# Nanobody design against a bacterial nuclear transport factor 2 family protein

Target, a bacterial nuclear transport factor 2 family protein: MTKVAENAAIEVMENHIDALNNLDEERLIKTLHFPHYRLAGTRLTCWHTSERYLADFRERAGDRWASSRWNKLDVQRSSNEKVHLLVEVIRLDNYDKVITSFESLWVITQQEQKWAALFRSSFAES

Starting nanobody, numbered sequentially along the chain: EVQLQASGGGLVQAGGSLRLSCAASGSSYRIESMAWYRQSPGKERELVAKSVSRRTFYADSVKGRFTISNDAAKNTVDLQMNSLKPEDTAVYYCNAYVLLLGPRIITGSEVWGQGTQVTVSS

Predicted structure:
């Protein structure tokens, strides 16, 4: 039944945002498969390893960003091993003011008994 | 529906302390963050303190004097206000961002409590 897969995918997303907001690098990479892919506009980024992902993550010094929220997590389609989530994310500064919000499609897969995000296609604005 | 109940306001002399408390109630939700805002007459509502995950954020004007803390067992967030100044006089509002756990979709929602008056006299 796909409901188990859908619940697992939701848990990945909740763990991801909690790890992100807590700056918890170990928990953050546990929510991702590697290689991990992000399509923004037409630019595809591939992080082959968690170390490369964390290097980019750490380079956010000077960023206004303080926290992020999921405004929507909507299961679009699922199988026993794959879930497509249409999400909306809100990024906030230190004053709880919105920096930006955008939609993203996340693909969560079970590989080697691990549910994690493989791919995301983001409509982030520059 | 999620509801927030704030309490703990009052009148205090400068240099004194107060503790505000905010309790969340309802069903089918998860709390993403909780915060305290304040509003003085003629001014916009401003963030005082915010708790998200295990991180806290403070307005510059209250750093070192105010402490936000969570009580996971009681589903509450408190604001301990020490060394109070007349400029801290305001209506204080509890705020939460919650995920509403629907059967087909999870959506975010911002919830506000009723204000509680804090008055600091000289």
């Amino acid at each position: 039944m796909t409901k188990v897969a859908e619940n697992a995918a939701i848990e990945v997303m909740e763990n991801h945002i909690d790890a992100l907001n807590n700056l918890d690098e170990e928990r953050l990479i546990k929510t991702l498969h590697f290689p991990h892919y992000r399509l923004a506009g037409t630019r595809l980024t591939c992080w082959h390893t968690s170390e490369r992902y964390l290097a980019d993550f750490r380079e956010r010094a000077g960023d206004r960003w303080a926290s992020s929220r999921w405004n929507k997590l909507d299961v679009q389609r699922s199988s026993n091993e794959k879930v497509h989530l249409l999400v909306e994310v809100i990024r906030l500064d230190n004053y709880d003011k919105v920096i930006t919000s955008f939609e993203s499609l996340w693909v969560i897969t079970q590989q080697e008994q691990k549910w994690a995000a493989l791919f995301r296609s983001s409509f982030a604005e520059s | 529906e999620v509801q927030l109940q704030a309490s703990g306001g009052g009148l205090v002399q400068a240099g004194g302390s107060l503790r505000l408390s905010c309790a969340a109630s309802g069903s089918s939700y998860r709390i993403e963050s909780m915060a305290w805002y304040r509003q003085s007459p003629g001014k916009e509502r401003e963030l005082v303190a915010k708790s998200v995950s295990r991180r806290t954020f403070y307005a510059d004007s209250v750093k070192g004097r105010f402490t936000i803390s969570n009580d996971a067992a009681k589903n509450t967030v408190d604001l301990q206000m020490n060394s109070l100044k007349p400029e801290d006089t305001a209506v204080y509002y509890c705020n939460a961002y919650v995920l509403l756990l629907g059967p087909r979709i999870i959506t975010g929602s911002e919830v506000w409590g009723q204000g509680t008056q804090v008055t600091v006299s000289s």

All structures and binding effects here are predictions rather than measurements, and they may be mistaken.

## 1. Ile31→Val + Glu32→Lys

Problem: In the binder's CDR1, Ile31 has no stable target contact and Glu32 only grazes target Ile17. How does this mutant compare with the starting nanobody?

Solution: It ranks better and becomes the working design. Val31 stays out of contact, while Lys32 forms a salt bridge with target Glu14. A positive charge plausibly suits this acidic helix, although the two changes are not tested separately.

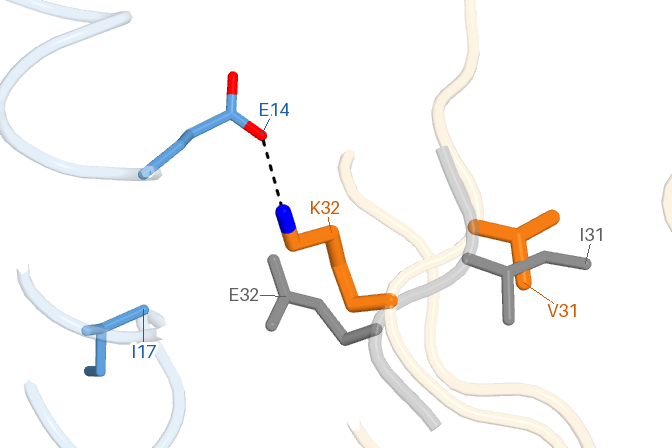
Glu32→Lys and Ile31→Val near target Glu14 and Ile17, with old side chains gray, new ones orange and target residues blue. The close-ups each come from a single predicted structure, whose polar contacts are dashed; the description keeps to bonds found in a majority of the models.

## 2. Arg30→Val + Leu99→Tyr

Problem: Binder Arg30 in CDR1 makes a salt bridge with target Glu14, which Leu99 in CDR3 also touches. What happens when both are replaced?

Solution: The modelled interface deteriorates sharply, so neither change is kept. Val30 loses hold of the target, while Tyr99 lies against target Glu14 and Trp70. The missing charge pair is a likely cost, but the bulkier tyrosine may contribute.

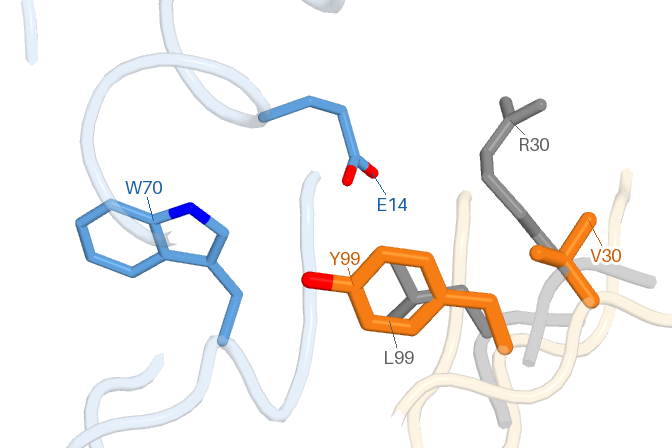
Leu99→Tyr and Arg30→Val with target Glu14 and Trp70.

## 3. Arg54→Gly + Leu99→Gln

Problem: Binder Arg54 in CDR2 pairs with target Asp18 and Asp24 and touches Asn22, but sits near the like-charged Arg27. Binder Leu99 rests against target Glu14. How does the mutant rank?

Solution: It ranks about the same, and the working design stays. Gly54 merely brushes target Asn22, Gln99 hydrogen-bonds to Glu14, and binder Lys32 gains a salt bridge with Asp18. These gains, with relief from repulsion, may offset the lost arginine bridges.

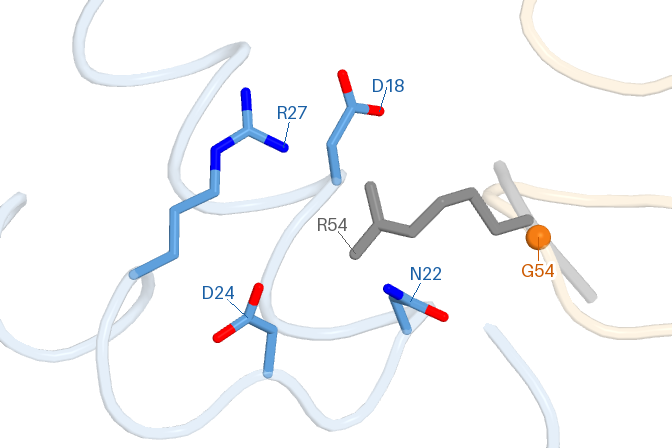
Arg54→Gly with target Asp18, Asn22, Asp24 and Arg27.

## 4. Pro103→Tyr + Gly108→Thr

Problem: In CDR3, binder Pro103 makes no lasting contact, and Gly108 shares a backbone hydrogen bond with Asn71 on a target strand. What do larger side chains do here?

Solution: The pair is predicted to weaken binding greatly and is discarded. Tyr103 finds no partner. Thr108 keeps the backbone bond and adds contacts with target Arg69 and Trp70, but binder Arg30 loses its bridge to Glu14. A branched side chain against the strand may shift the binder, though the local contacts alone do not explain the drop.

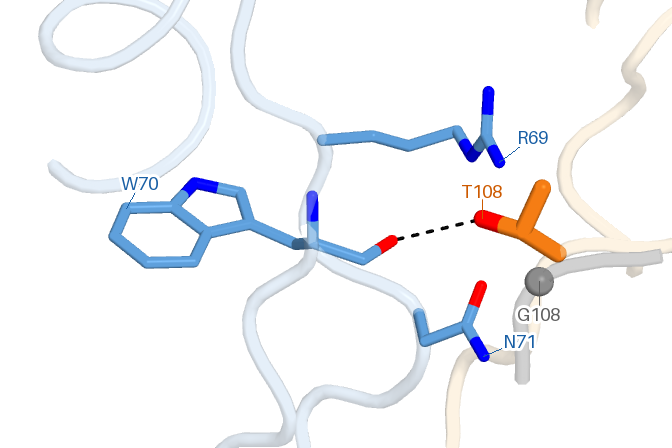
Gly108→Thr with target Arg69, Trp70 and Asn71.

## 5. Lys32→Arg + Leu99→Ala

Problem: Binder Lys32 forms a salt bridge with target Glu14, and Leu99 leans on the same residue. Does this mutant gain or lose ground?

Solution: It ranks worse and is dropped. Arg32 preserves the bridge, but Ala99 no longer reaches the target. Binder Arg54 also loses its bridge to Asp24, and Tyr97 its bond to the Trp70 backbone. Reduced packing or arginine's different shape could be responsible.

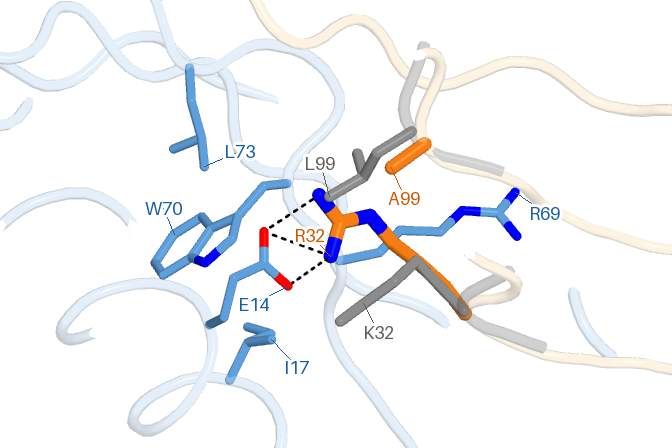
Lys32→Arg and Leu99→Ala with target Glu14, Ile17, Arg69, Trp70 and Leu73.

## 6. Tyr97→Glu + Arg104→Asp

Problem: In CDR3, binder Tyr97 lies against target Arg69 and hydrogen-bonds to Asn71 and the Trp70 backbone. Binder Arg104 skims target Asp74 and Val75. How do two acidic replacements fare?

Solution: The mutant ranks far worse and is rejected. It cannot be placed reliably on the target, so its contacts are unknown. Losing the aromatic ring and putting a negative charge near target Asp74 are both plausible causes.

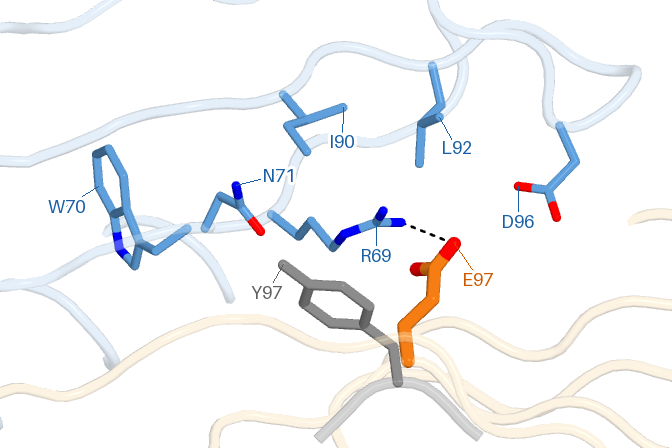
Tyr97→Glu with target Arg69, Trp70, Asn71, Ile90, Leu92 and Asp96.

## 7. Pro103→Ala + Ile105→Val

Problem: Binder Pro103 has no stable partner, while Ile105 sits against target Asp74. What follows from making both of these CDR3 residues smaller?

Solution: The modelled interface improves, and this becomes the working design. The Ala103 backbone hydrogen-bonds to target Lys3, and Val105 still touches Asp74. Binder Lys50 gains bonds to the target backbone at Asp93 and Asn94, while Tyr37 loses one to Asp96. Removing proline's ring may let the loop settle, but the credit belongs to the pair.

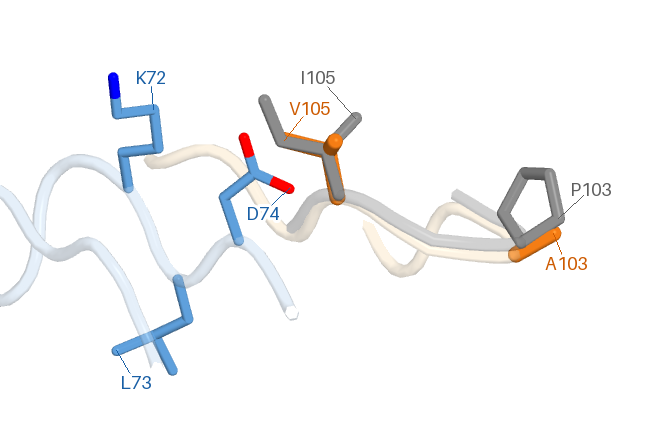
Ile105→Val and Pro103→Ala with target Lys72, Leu73 and Asp74.

## 8. Ser28→Gly + Lys32→Glu

Problem: In CDR1, binder Ser28 makes no steady contact, and Lys32 pairs with target Glu14. What is the predicted effect on binding?

Solution: Binding is predicted to weaken, so the working design is unchanged. Gly28 has no partner either, and Glu32 only grazes target Ile17. The charge reversal probably matters, as it removes a salt bridge and brings an acid toward an acidic helix.

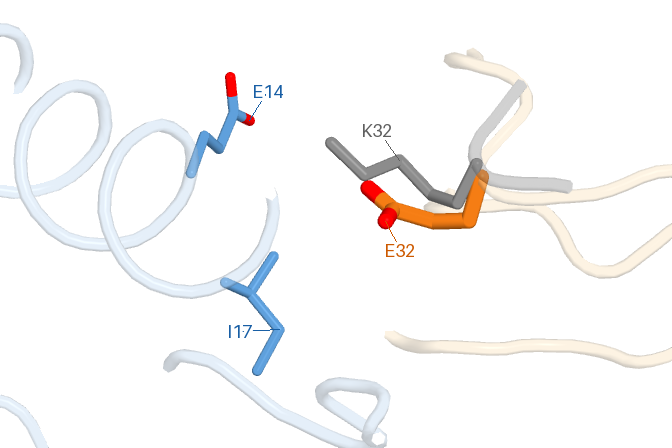
Lys32→Glu with target Glu14 and Ile17.

## 9. Lys32→Glu + Val105→Ile

Problem: Binder Lys32 bridges to target Glu14, and Val105 touches target Asp74. Where does restoring both starting residues leave the design?

Solution: This mutant ranks worse and is set aside. Ile105 reaches target Lys72 as well as Asp74, but Glu32 again makes only a glancing contact with Ile17. Two setbacks sharing Glu32 support, without proving, a preference for positive charge there.

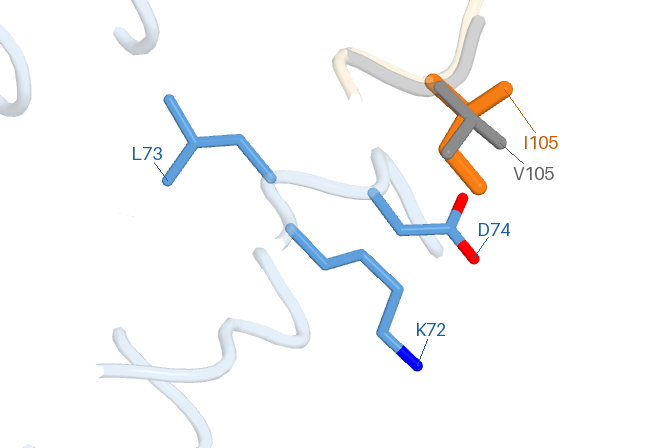
Val105→Ile with target Lys72, Leu73 and Asp74.

## 10. Arg55→Asn + Gly108→Asn

Problem: Binder Arg55 in CDR2 hydrogen-bonds to the backbone of target Asn21 and touches Asn22. Binder Gly108 pairs backbone to backbone with target Asn71. How does asparagine do at both sites?

Solution: The modelled interface deteriorates severely, and the mutant is discarded. Asn55 bonds to target Asn21 and Asn22. Asn108 contacts Arg69 and the Trp70 backbone but loses the pairing with Asn71, and binder Arg30 moves from Glu14 to Glu11. As with threonine, a side chain at 108 may push the binder out of position.

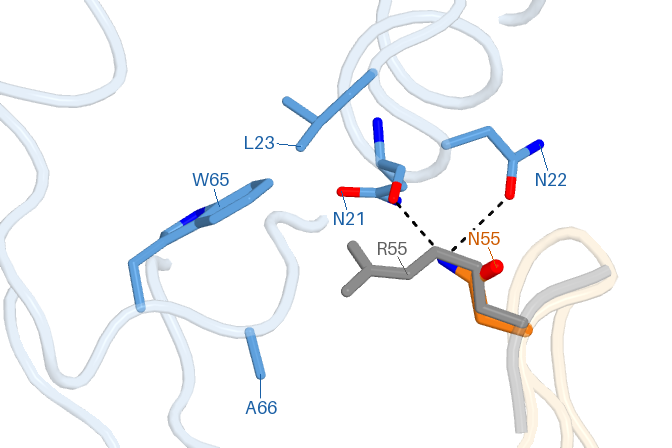
Arg55→Asn with target Asn21, Asn22, Leu23, Trp65 and Ala66.

## 11. Ser53→Pro + Val105→Ala

Problem: Binder Ser53 in CDR2 hydrogen-bonds to target Asp18, and Val105 rests against target Asp74. What becomes of this mutant?

Solution: It ranks far worse, yields no dependable binding arrangement, and is dropped. Proline may distort CDR2, or alanine may offer too little surface to the target strand, but there are no contacts to decide between these ideas.

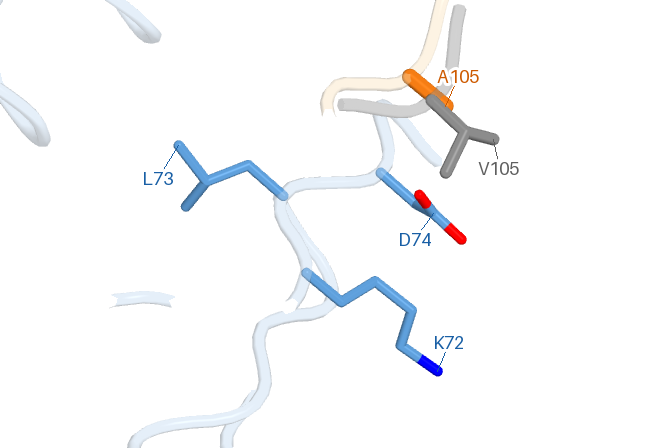
Val105→Ala with target Lys72, Leu73 and Asp74.

## 12. Ser53→Lys + Arg104→Lys

Problem: Binder Ser53 bonds to target Asp18. Binder Arg104 now makes a salt bridge with target Asp74 and a hydrogen bond to the Val75 backbone. What do two lysines do?

Solution: Predicted binding is essentially unchanged, and the working design stands. Lys53 lies against target Asp18 and Asn22 without a salt bridge, while Lys104 just brushes Val75. The lost bonds may be dispensable, or offset by gains such as binder Tyr37 bonding to Asp96 again.

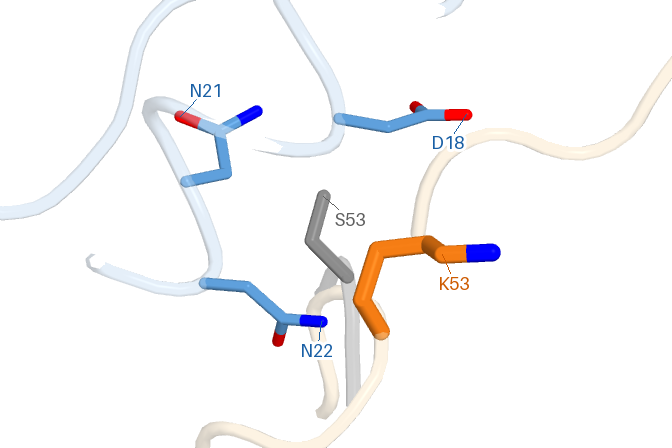
Ser53→Lys with target Asp18, Asn21 and Asn22.

## 13. Ser53→Gly + Glu110→Asp

Problem: Binder Ser53 hydrogen-bonds to target Asp18, while Glu110 in CDR3 has no stable contact. How does shortening both affect the interface?

Solution: The modelled interface improves, making this the working design. Gly53 only skims target Asn22, but Asp110 forms a salt bridge with Arg69. Binder framework residues Tyr37 and Leu47 gain contacts with Asp96, while Lys50 lets go of Asp93 and Asn94. The shorter acid may be better placed, although glycine's flexibility could also help.

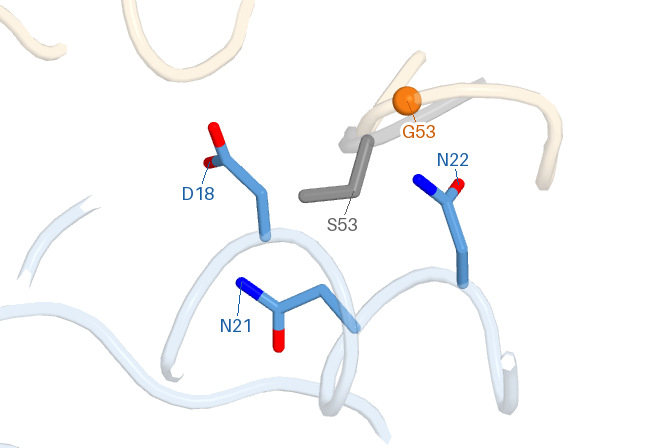
Ser53→Gly with target Asp18, Asn21 and Asn22.

## 14. Arg55→Lys + Tyr97→Gly

Problem: Binder Arg55 bonds to the target backbone at Asn21 and Ala66 and touches Asn22 and Leu23. Binder Tyr97 engages target Arg69, Trp70 and Asn71. How does the mutant compare?

Solution: It ranks worse and is not kept. Lys55 retains the backbone bonds but loses the packing, and Gly97 hardly reaches target Arg69. Both changes give up close contact, which probably explains the decline.

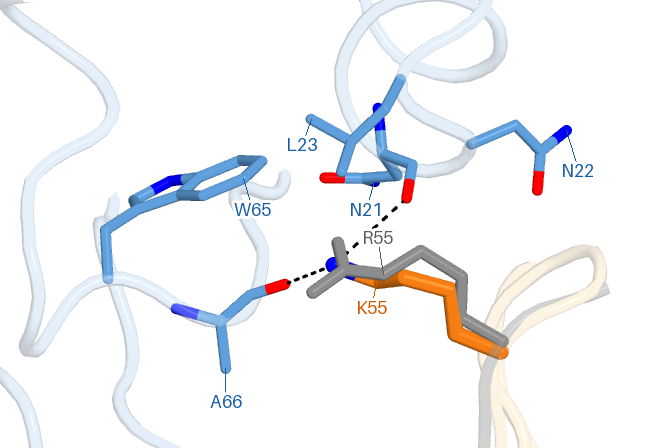
Arg55→Lys with target Asn21, Asn22, Leu23, Trp65 and Ala66.

## 15. Lys32→Leu + Phe57→His

Problem: Binder Lys32 now bridges target Glu14 and Asp18, and Phe57 in CDR2 rests against target Ala66. What is the outcome?

Solution: The changes are predicted to weaken binding and are rejected. Leu32 lightly touches target Ile17, Arg69 and Trp70, while His57 bonds to the Asn94 backbone instead of touching Ala66. Binder Ser33 gains a bond to Arg69, but these contacts apparently cannot replace the lost salt bridges and packing.

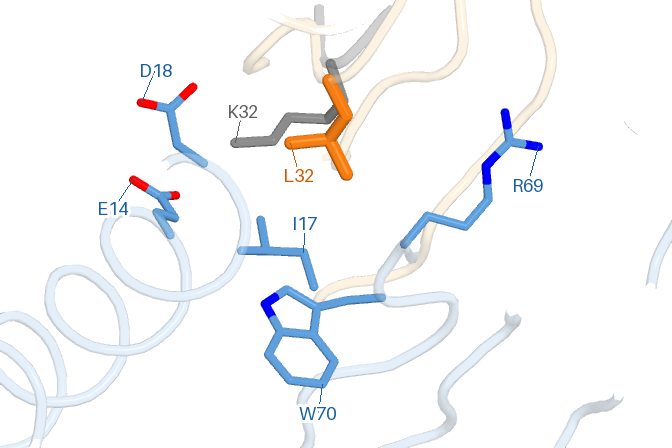
Lys32→Leu with target Glu14, Ile17, Asp18, Arg69 and Trp70.

## The resulting design

Mutant 13 is the best overall, ranking far better than the start with a confidently predicted interface. It carries Ile31→Val + Glu32→Lys + Ser53→Gly + Pro103→Ala + Ile105→Val + Glu110→Asp.

Final sequence: EVQLQASGGGLVQAGGSLRLSCAASGSSYRVKSMAWYRQSPGKERELVAKSVGRRTFYADSVKGRFTISNDAAKNTVDLQMNSLKPEDTAVYYCNAYVLLLGARVITGSDVWGQGTQVTVSS

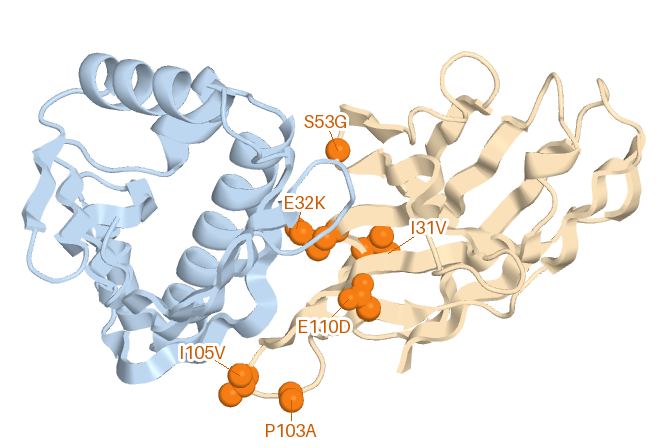
The final complex, with the target pale blue, the binder pale orange and side chains that differ from the start as orange spheres.

## What this target wants

The predictions favor positive side chains at binder positions 30 and 32, facing target Glu14 and Asp18, and a short acid at 110 facing Arg69. Along the target strand, they favor Tyr97 against Arg69 to Asn71, a branched hydrophobic residue at 105, and backbone pairing from Ile106 to Leu73 and Gly108 to Asn71. Binder Arg55 holds the target's Asn21 to Leu23 stretch, while Tyr37, Leu47 and Lys50 surround Asp96. Positions 53 and 54 appear more tolerant.

Because every mutant pairs two changes, the cautions are inferences. The predictions disfavor an acidic or hydrophobic residue at 32, losing Arg30, Arg55 or Tyr97, adding a side chain at 108, and combining proline at 53 with alanine at 105.